Researcher: The target is an Aliarcobacter response regulator, possibly just one domain: MHFSKQNVLIVEDDIETLEIMTEVFEPIFFKVYQAKDGYEAIENFQKNKIDVILCDINIPKLNGLDVVNNIRKANNDVVIIMVSAYSDSETLLKALNSVIQGYIVKPITSNKVKNILEKIDYHQNKDHPNQKIKLNDFITLDLLNSSS
The starting antibody Fv is: VH: QVQLQQSDAELVKPGASVKISCKASGYTFTYFGMHWAKQKPEQGLEWIGYISMFFDITKYNEKFKGKATLTADKSSSTAYMQLNSLTSEDSAVYFCKRSRYAHWGQGTTLTVSS VL: DIQMTQSPASLSVSVGETVTITCRASENIYNDVAWYQQKQGKSPQLLVYAASNLGDGVPSRFSGSGSGTQYSLKINSLQSEDFGSYYCQHDLGPSYTFGGGTRLEIK

A model of the two together, with the target as the first chain:
């Protein structure tokens, strides 16, 4: 499975963080969409084919939890990953377990990215474990060397 | 504020090699990749390649494979481009550029003269 | 590789006029296009990213638009400091080619 055929929506109100996440995920996915608030997130999701959402909890207008609830009313297939600034938000993130597929605690590192990609792949391919993507740093290197 | 400070102009003879530096400040160097571009006098921009410090990989325009080598020193926040086997066709201004929101270095003029 | 065809190659206009520069990609680039301004002897500077978003400190007389394979940079009410060269570049990897450039000159 190659993420290079999938689109990701990144929802983050902090411009610097949004650009860091975009830079990190751009070489992995086919297209990175950006949203700076909850209304932009819903608009982008409705207008584009989005396979994965990386959504910060604290965003203006419509917070990240409200974005998740809105999307899940009509779509149970999109993979939703929450982005948290604090590890002690872990209790809240565990409570969301039924509606999200994982979370990243900031700061973003290459190991955290590899781990979350593995979780996304697992969810998308539950009946086909042991994909190449899960074996090592494969997803990162293979994506950048094999994208066409 | 993001700044990319490139090394000084170089005057070199054909056949030599040169290493141009690009020192970054004002952002977390390892998150953003670095692009390099070539511009001959009165001509347009040509993309040379890209280095990702986050993933430790490089990509090159096919035209520059073997000519250019991209490296970086994470501890000094400095990207490098080495140009080998120089000819007069390599005389140009070379720019480094951050991969997102495109902050540019000031340019490094390379003159290859016989 | 995705090729970027930029037009016109040059344009002679007066202060106060409205200018449109276009870029056509050889295939869909999904709004992954940036526009740069380069004044003579200087490095390029970002004007527009992701097709339509203005860079920091860029005057509102600049705007970007487009989708699919066709993209445009528009300069409303041209100012004297706007003369120079303009370039598009696609950001959809694995190549990152530039358009051929547009020289904007005083009429």
């Amino acid at each position: 499975m190659h993420f290079s055929k999938q689109n990701v929506l990144i929802v983050e109100d902090d411009i610097e963080t949004l650009e860091i996440m975009t830079e990190v995920f751009e070489p992995i996915f086919f297209k990175v969409y950006q949203a700076k608030d909850g209304y932009e997130a819903i608009e982008n999701f409705q207008k584009n084919k989005i396979d994965v959402i990386l959504c910060d909890i604290n965003i203006p207008k419509l917070n990240g939890l409200d974005v998740v609830n809105n999307i899940r009313k009509a779509n149970n297939d999109v993979v939703i990953i929450m982005v948290s600034a604090y590890s002690d938000s872990e209790t809240l993130l565990k409570a969301l377990n039924s509606v999200i597929q994982g979370y990243i605690v900031k700061p973003i590192t290459s190991n955290k990215v590899k781990n979350i990609l593995e979780k996304i792949d697992y969810h998308q391919n539950k009946d086909h474990p042991n994909q190449k993507i899960k074996l090592n740093d494969f997803i990162t290197l293979d994506l950048l060397n094999s994208s066409s | 504020q993001v700044q990319l400070q490139q090394s000084d102009a170089e005057l070199v003879k054909p056949g030599a090699s040169v290493k141009i530096s690009c020192k970054a400040s004002g952002y977390t160097f390892t998150y953003f990749g670095m692009h390099w571009a070539k511009q001959k006098p009165e001509q347009g921009l040509e993309w040379i390649g890209y280095i990702s410090m986050f993933f430790d990989i490089t990509k090159y325009n096919e035209k520059f494979k073997g000519k250019a080598t991209l490296t970086a020193d994470k501890s000094s926040s400095t990207a490098y481009m080495q140009l080998n086997s120089l000819t007069s066709e390599d005389s140009a201004v070379y720019f480094c550029k951050r991969s997102r929101y495109a902050h540019w270095g000031q340019g490094t003029t390379l003159t290859v003269s016989s | 590789d995705i090729q970027m065809t930029q037009s016109p190659a040059s344009l002679s206009v007066s202060v106060g006029e409205t200018v449109t520069i276009t870029c056509r990609a050889s295939e869909n680039i999904y709004n992954d296009v940036a526009w740069y301004q380069q004044k003579q002897g200087k490095s390029p500077q970002l004007l527009v990213y992701a097709a339509s978003n203005l860079g920091d400190g860029v005057p509102s007389r600049f705007s970007g638009s487009g989708s699919g394979t066709q993209y445009s940079l528009k300069i409303n009410s041209l100012q004297s400091e706007d003369f120079g060269s303009y370039y598009c570049q696609h950001d959809l990897g694995p190549s990152y080619t530039f358009g051929g450039g547009t020289r904007l000159e005083i009429k």
Where does it sit?

Modeller: Against a helical face where acidic Glu19, Glu23 and Glu26 adjoin hydrophobic Ile20, Val24, Ile28 and Ile108, with Phe30 and Lys31 nearby. Unprefixed residues are the target's; H: and L: mark the antibody's heavy and light chains, each numbered sequentially. Structures and binding changes alike are computed predictions, not measurements.

Researcher: H:Arg100 in CDR-H3 forms a salt bridge with Glu26, while H:Ile57 in CDR-H2 has no steady contact. Tell me what H:p.Ile57Tyr + H:p.Arg100Tyr does to affinity.

Modeller: It lowers predicted affinity sharply, leaving no reliable pose. Losing a positive charge beside the glutamates is a plausible cause, though the two mutations aren't separated.

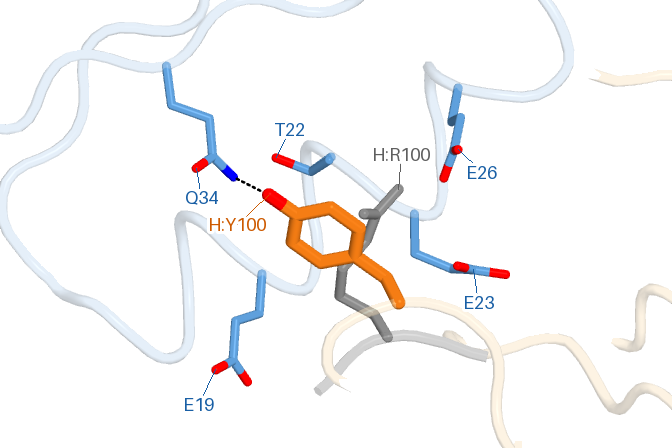
H:p.Arg100Tyr near Glu19, Glu23 and Glu26, with the old side chain gray, the new orange and target residues blue. Each close-up shows one of several predicted models, with close polar atoms joined by dashes; the text goes by what most predictions agree on, which may be fewer bonds.

Researcher: In CDR-L1, L:Tyr30 lies against Phe30 and Lys31, and L:Asp32 pairs with Lys31 but sits near like-charged Glu26. Is binding better or worse after L:p.Tyr30Trp + L:p.Asp32Ser?

Modeller: Predicted to be much worse, with no settled placement. Serine gives up the salt bridge and tryptophan may fit poorly; either could be responsible.

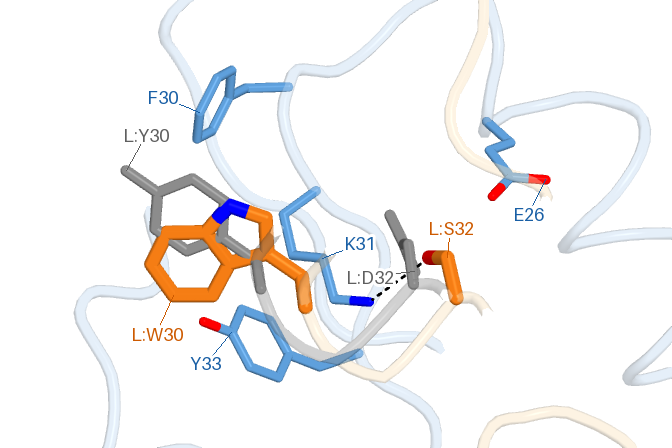
L:p.Tyr30Trp + L:p.Asp32Ser near Glu26, Phe30 and Lys31.

Researcher: L:Tyr30 also makes a backbone hydrogen bond with Lys31. Say whether L:p.Tyr30Leu alone hurts or helps.

Modeller: It hurts predicted binding, and the pose is uncertain. Leucine is hydrophobic too, but probably cannot match a flat ring against Phe30 and Lys31.

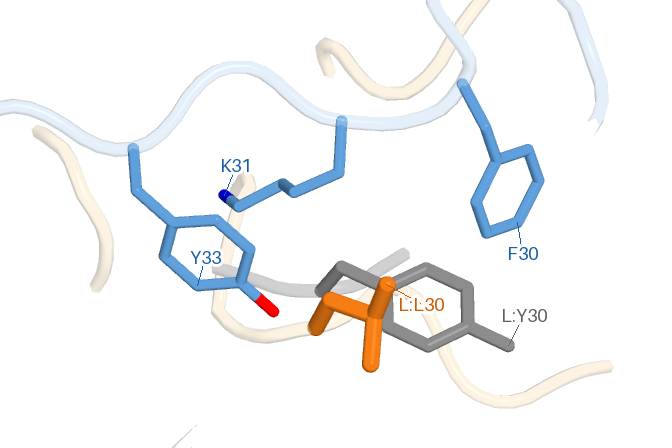
L:p.Tyr30Leu beside Phe30, Lys31 and Tyr33.

Researcher: H:Tyr31 in CDR-H1 touches Ile20 and Ile108 and hydrogen-bonds to the Ile108 backbone. Up, down or flat for H:p.Tyr31Arg + H:p.Arg100Thr, which also replaces Glu26's partner?

Modeller: Far down in the prediction, with no dependable pose. The pair puts a charge among isoleucines and removes one beside glutamates, and both look unfavorable.

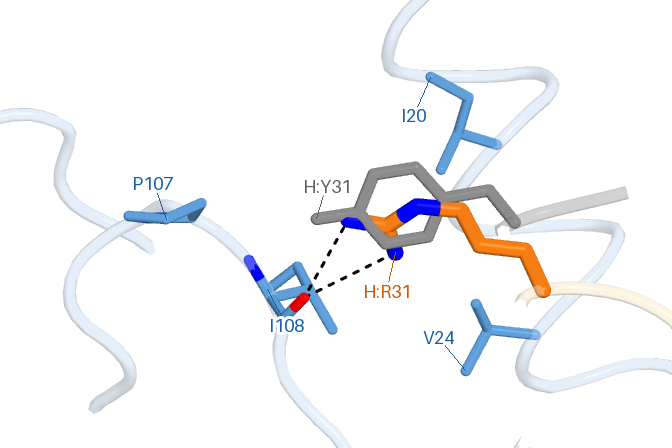
H:p.Tyr31Arg near Ile20, Val24 and Ile108.

Researcher: H:Ser99 in CDR-H3 hydrogen-bonds to Glu23. Does H:p.Ser99Asp disrupt association?

Modeller: Yes, predicted association is badly disrupted, and no clear pose emerges. Aspartate may repel Glu23, although that cost could depend on the surrounding residues.

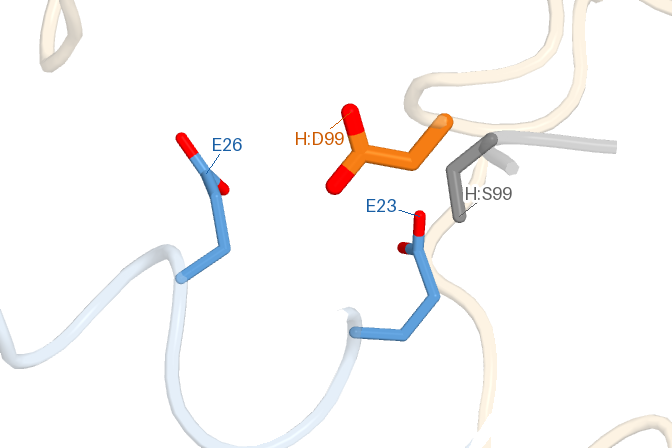
H:p.Ser99Asp near Glu23 and Glu26.

Researcher: Back to H:Tyr31, against Ile20 and Ile108. H:p.Tyr31Gly: keep or toss?

Modeller: Toss; modelled binding worsens greatly and the placement is unreliable. This isolates the position, suggesting that tyrosine's packing and hydrogen bond help anchor the antibody.

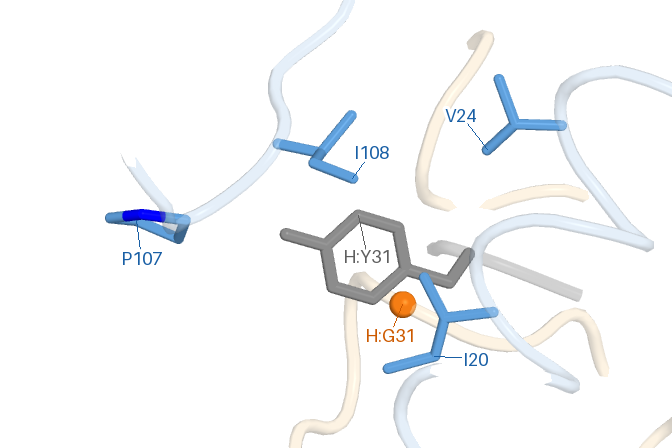
H:p.Tyr31Gly near Ile20, Val24 and Ile108.

Researcher: H:Phe32 in CDR-H1 rests on Glu19, Ile20 and Glu23; H:Ile57 still lacks a steady partner. What does H:p.Phe32Lys + H:p.Ile57Val do to affinity?

Modeller: It lowers predicted affinity, without a trustworthy pose. Lysine might suit the glutamates, but perhaps covers Ile20 less well than a ring. Valine's share is unknown.

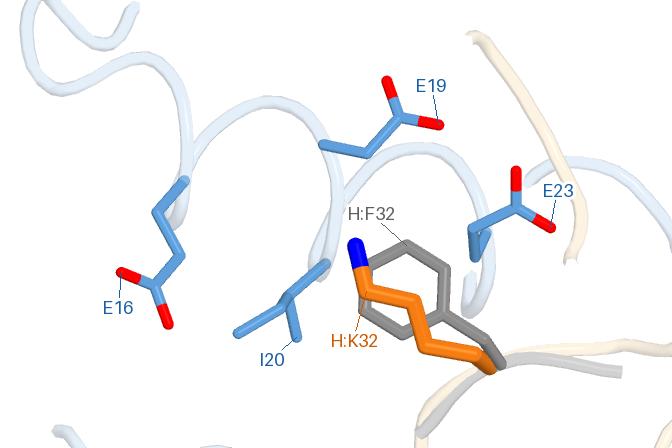
H:p.Phe32Lys near Glu19, Ile20 and Glu23.

Researcher: L:Gly93 in CDR-L3 has no steady target contact. Better or worse after L:p.Gly93Lys?

Modeller: Better, by the prediction, so this becomes the baseline. The lysine has no steady partner either, so contacts don't explain the gain. It might restrain the loop or complement the site's negative charge.

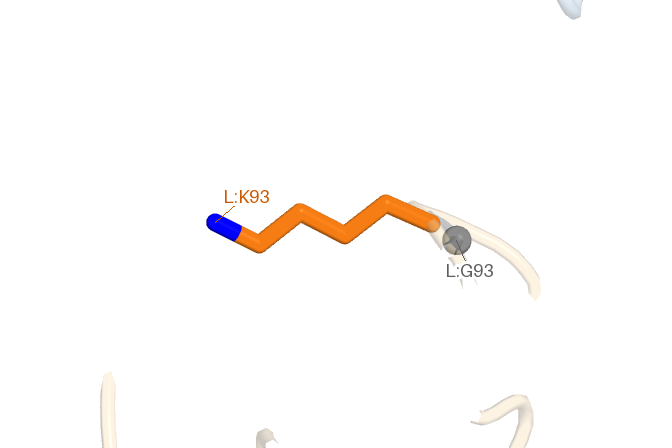
L:p.Gly93Lys, with no target residue close enough to draw.

Researcher: H:Arg100 now lies against Thr22 and Glu23 while pairing with Glu26. Does H:p.Arg100Asn hurt or help?

Modeller: It hurts predicted binding severely, and the pose becomes doubtful. This single mutation suggests that a short, neutral side chain cannot replace arginine's reach and charge.

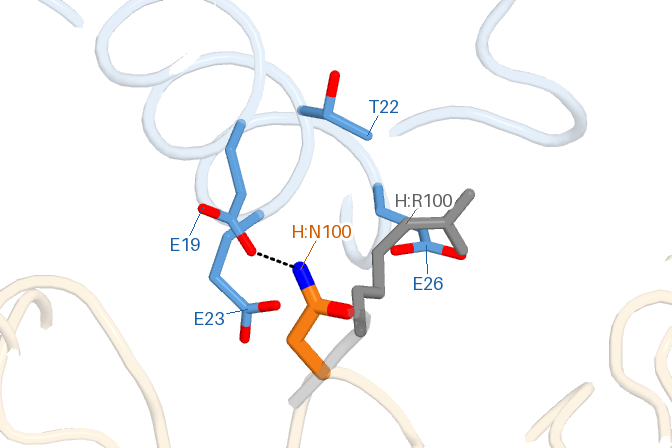
H:p.Arg100Asn near Thr22, Glu23 and Glu26.

Researcher: H:Tyr31 keeps its Ile20 and Ile108 contacts, and H:Ile57 now touches Ile139. Up, down or flat for H:p.Tyr31Leu + H:p.Ile57Pro?

Modeller: Steeply down, as computed, with no convincing placement. Leucine lacks tyrosine's ring and hydroxyl, and proline may distort CDR-H2; their effects can't be disentangled.

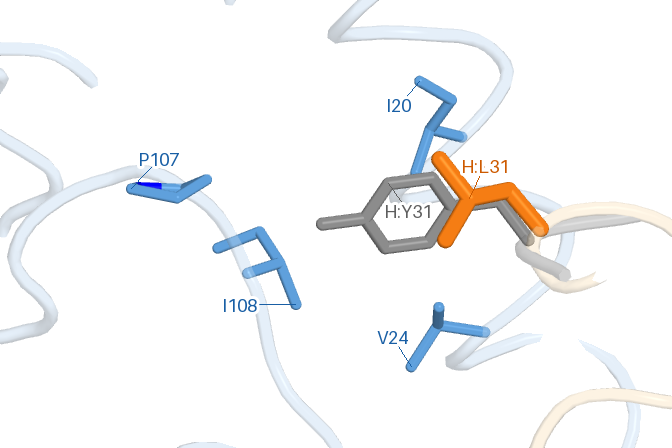
H:p.Tyr31Leu near Ile20, Val24 and Ile108.

Researcher: H:Phe55 in CDR-H2 contacts Val24, Pro27 and Ile28, whereas L:Pro94 in CDR-L3 touches nothing steadily. Does H:p.Phe55Trp + L:p.Pro94Thr disrupt association?

Modeller: No, predicted association improves, and both join the baseline. Tryptophan keeps Ile28 and reaches Ser110, Val113, Lys114 and Ile139, while threonine has no steady contact. The larger ring plausibly fills this mostly hydrophobic patch better, though the step doesn't isolate it.

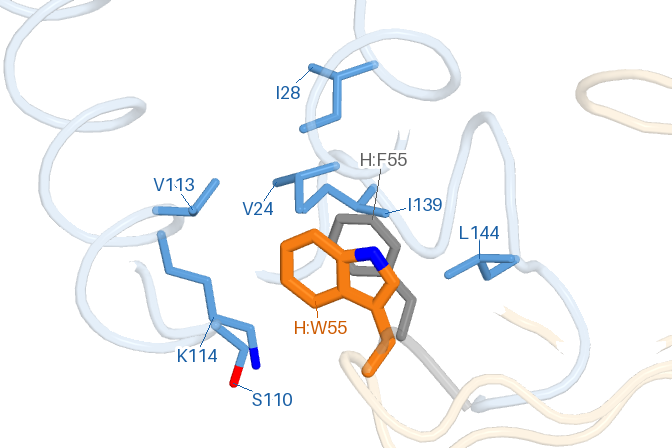
H:p.Phe55Trp among Ile28, Ser110, Val113, Lys114 and Ile139.

Researcher: H:Ser99 hydrogen-bonds to Glu23, and H:Arg100 now bridges both Glu23 and Glu26. H:p.Ser99Asp + H:p.Arg100Lys: keep or toss?

Modeller: Either; predicted binding is about the same, so the baseline stays. Lysine retains the Glu26 salt bridge, and aspartate sits against Glu23 despite their like charges. L:Thr94 gains contact with Asp137, while H:Tyr101 loses Glu19. Retaining a positive charge may be what counts at H:100. Aspartate's tolerance this time could reflect the lysine or the changed baseline.

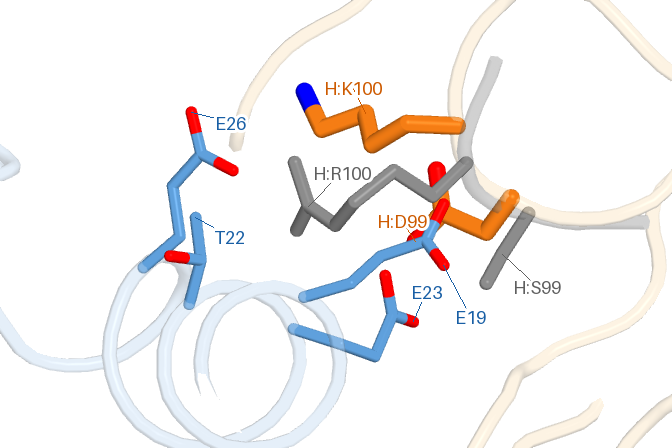
H:p.Ser99Asp + H:p.Arg100Lys near Glu19, Glu23 and Glu26.

Researcher: In this baseline H:Ile57 has no steady contact. Tell me what H:p.Ile57Leu does to affinity.

Modeller: It leaves predicted affinity essentially unchanged, and isn't carried forward. Leucine reaches Ile139, but that contact apparently adds little.

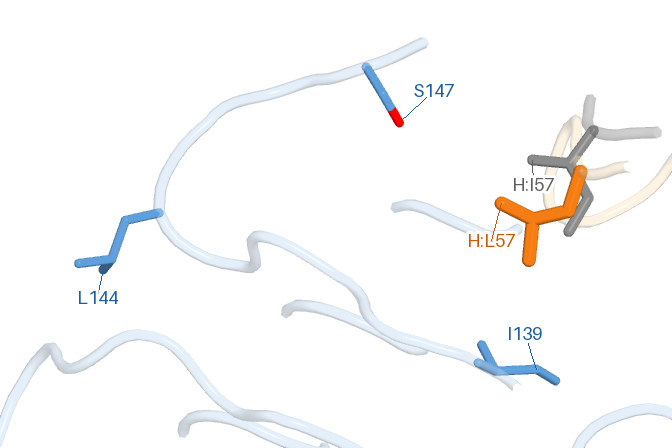
H:p.Ile57Leu near Ile139, Leu144 and Ser147.

Researcher: H:Tyr31 still touches Ile20 and bonds to Ile108; H:Lys59 in CDR-H2 has no steady partner. Better or worse after H:p.Tyr31Phe + H:p.Lys59Arg?

Modeller: Worse, the prediction says. Phenylalanine keeps Ile20 but loses both the packing and the hydrogen bond with Ile108, while arginine picks up Phe138. The missing hydroxyl is the likely cause, though arginine may contribute.

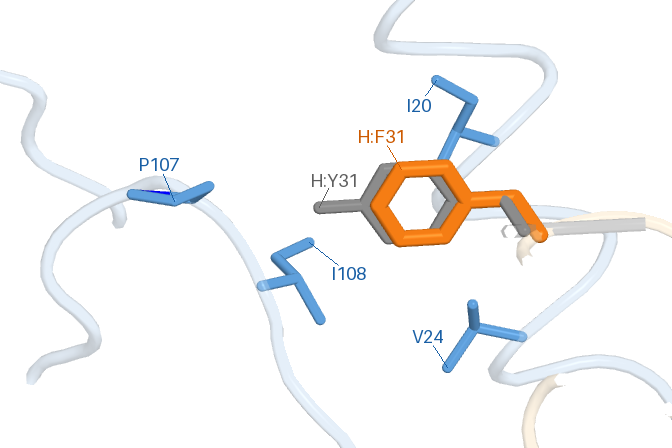
H:p.Tyr31Phe near Ile20, Pro107 and Ile108.

Researcher: H:Ser99 bonds to Glu23, and L:Leu92 in CDR-L3 lies against Glu26. Does H:p.Ser99Gly + L:p.Leu92Phe hurt or help?

Modeller: It helps predicted binding, and both enter the baseline. Glycine only grazes Glu23, and phenylalanine meets Phe30. H:Trp55 gains a hydrogen bond to the Val24 backbone, H:Arg100 a backbone hydrogen bond with Glu23, and L:Tyr30 contact with Lys31. H:Arg100 loses Thr22 and H:Tyr101 loses Glu19. Aromatic packing and a more flexible CDR-H3 may let the interface resettle, but neither mutation can be credited alone.

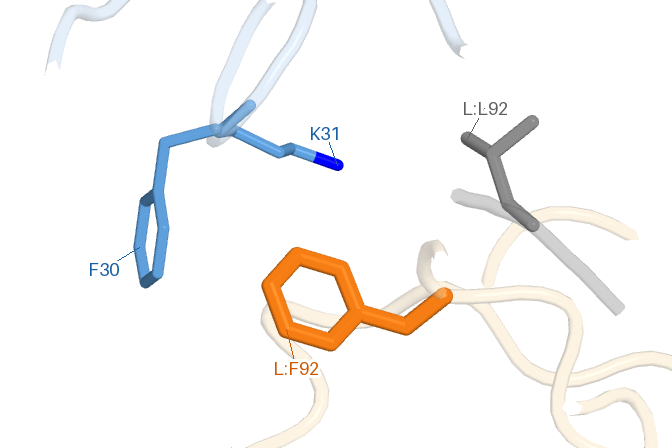
L:p.Leu92Phe near Phe30 and Lys31, with the old binder laid onto the new pose.

Researcher: Which design is best overall?

Modeller: That one, carrying H:p.Phe55Trp + H:p.Ser99Gly + L:p.Leu92Phe + L:p.Gly93Lys + L:p.Pro94Thr. It is predicted to bind far better than the start, with a confidently modelled interface: VH: QVQLQQSDAELVKPGASVKISCKASGYTFTYFGMHWAKQKPEQGLEWIGYISMFWDITKYNEKFKGKATLTADKSSSTAYMQLNSLTSEDSAVYFCKRGRYAHWGQGTTLTVSS VL: DIQMTQSPASLSVSVGETVTITCRASENIYNDVAWYQQKQGKSPQLLVYAASNLGDGVPSRFSGSGSGTQYSLKINSLQSEDFGSYYCQHDFKTSYTFGGGTRLEIK

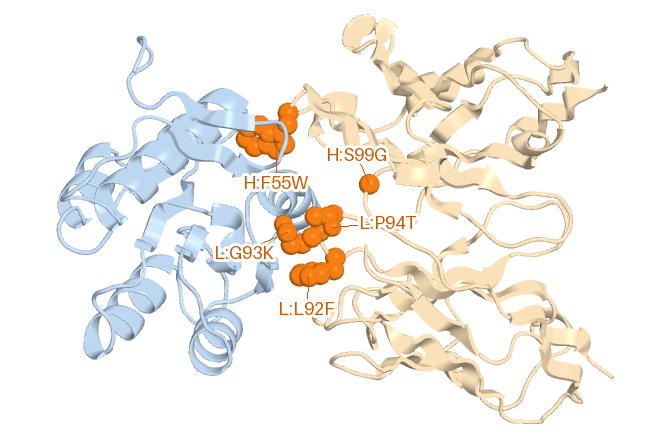
The final complex, target pale blue and binder pale orange, with side chains that differ from the start as orange spheres.

Researcher: What does this target want from a binder?

Modeller: The predictions favor aromatic rings over its hydrophobic patches: tyrosine at H:31 with its bond to Ile108, phenylalanine at H:32 over Ile20, and H:Phe54 and H:Trp55 around Val24, Ile28 and Val113. Phe30 is covered by L:Tyr30, L:Phe92 and L:Lys93, which now also bonds to the Phe29 backbone.

The glutamates favor positive charges and hydrogen-bond donors. In the final model H:Arg98 pairs with Glu19, the H:Gly33 backbone bonds to Glu23, and L:Tyr96 bonds to Glu26. L:Asp32 supplies the opposite charge for Lys31. H:100 appears to need arginine or lysine, although its steady contact in the final model is a backbone bond with Glu23.

The predictions argue against neutralizing H:100 or giving up the tyrosines at H:31 and L:30, and for caution with aspartate at H:99, where glycine is accommodated.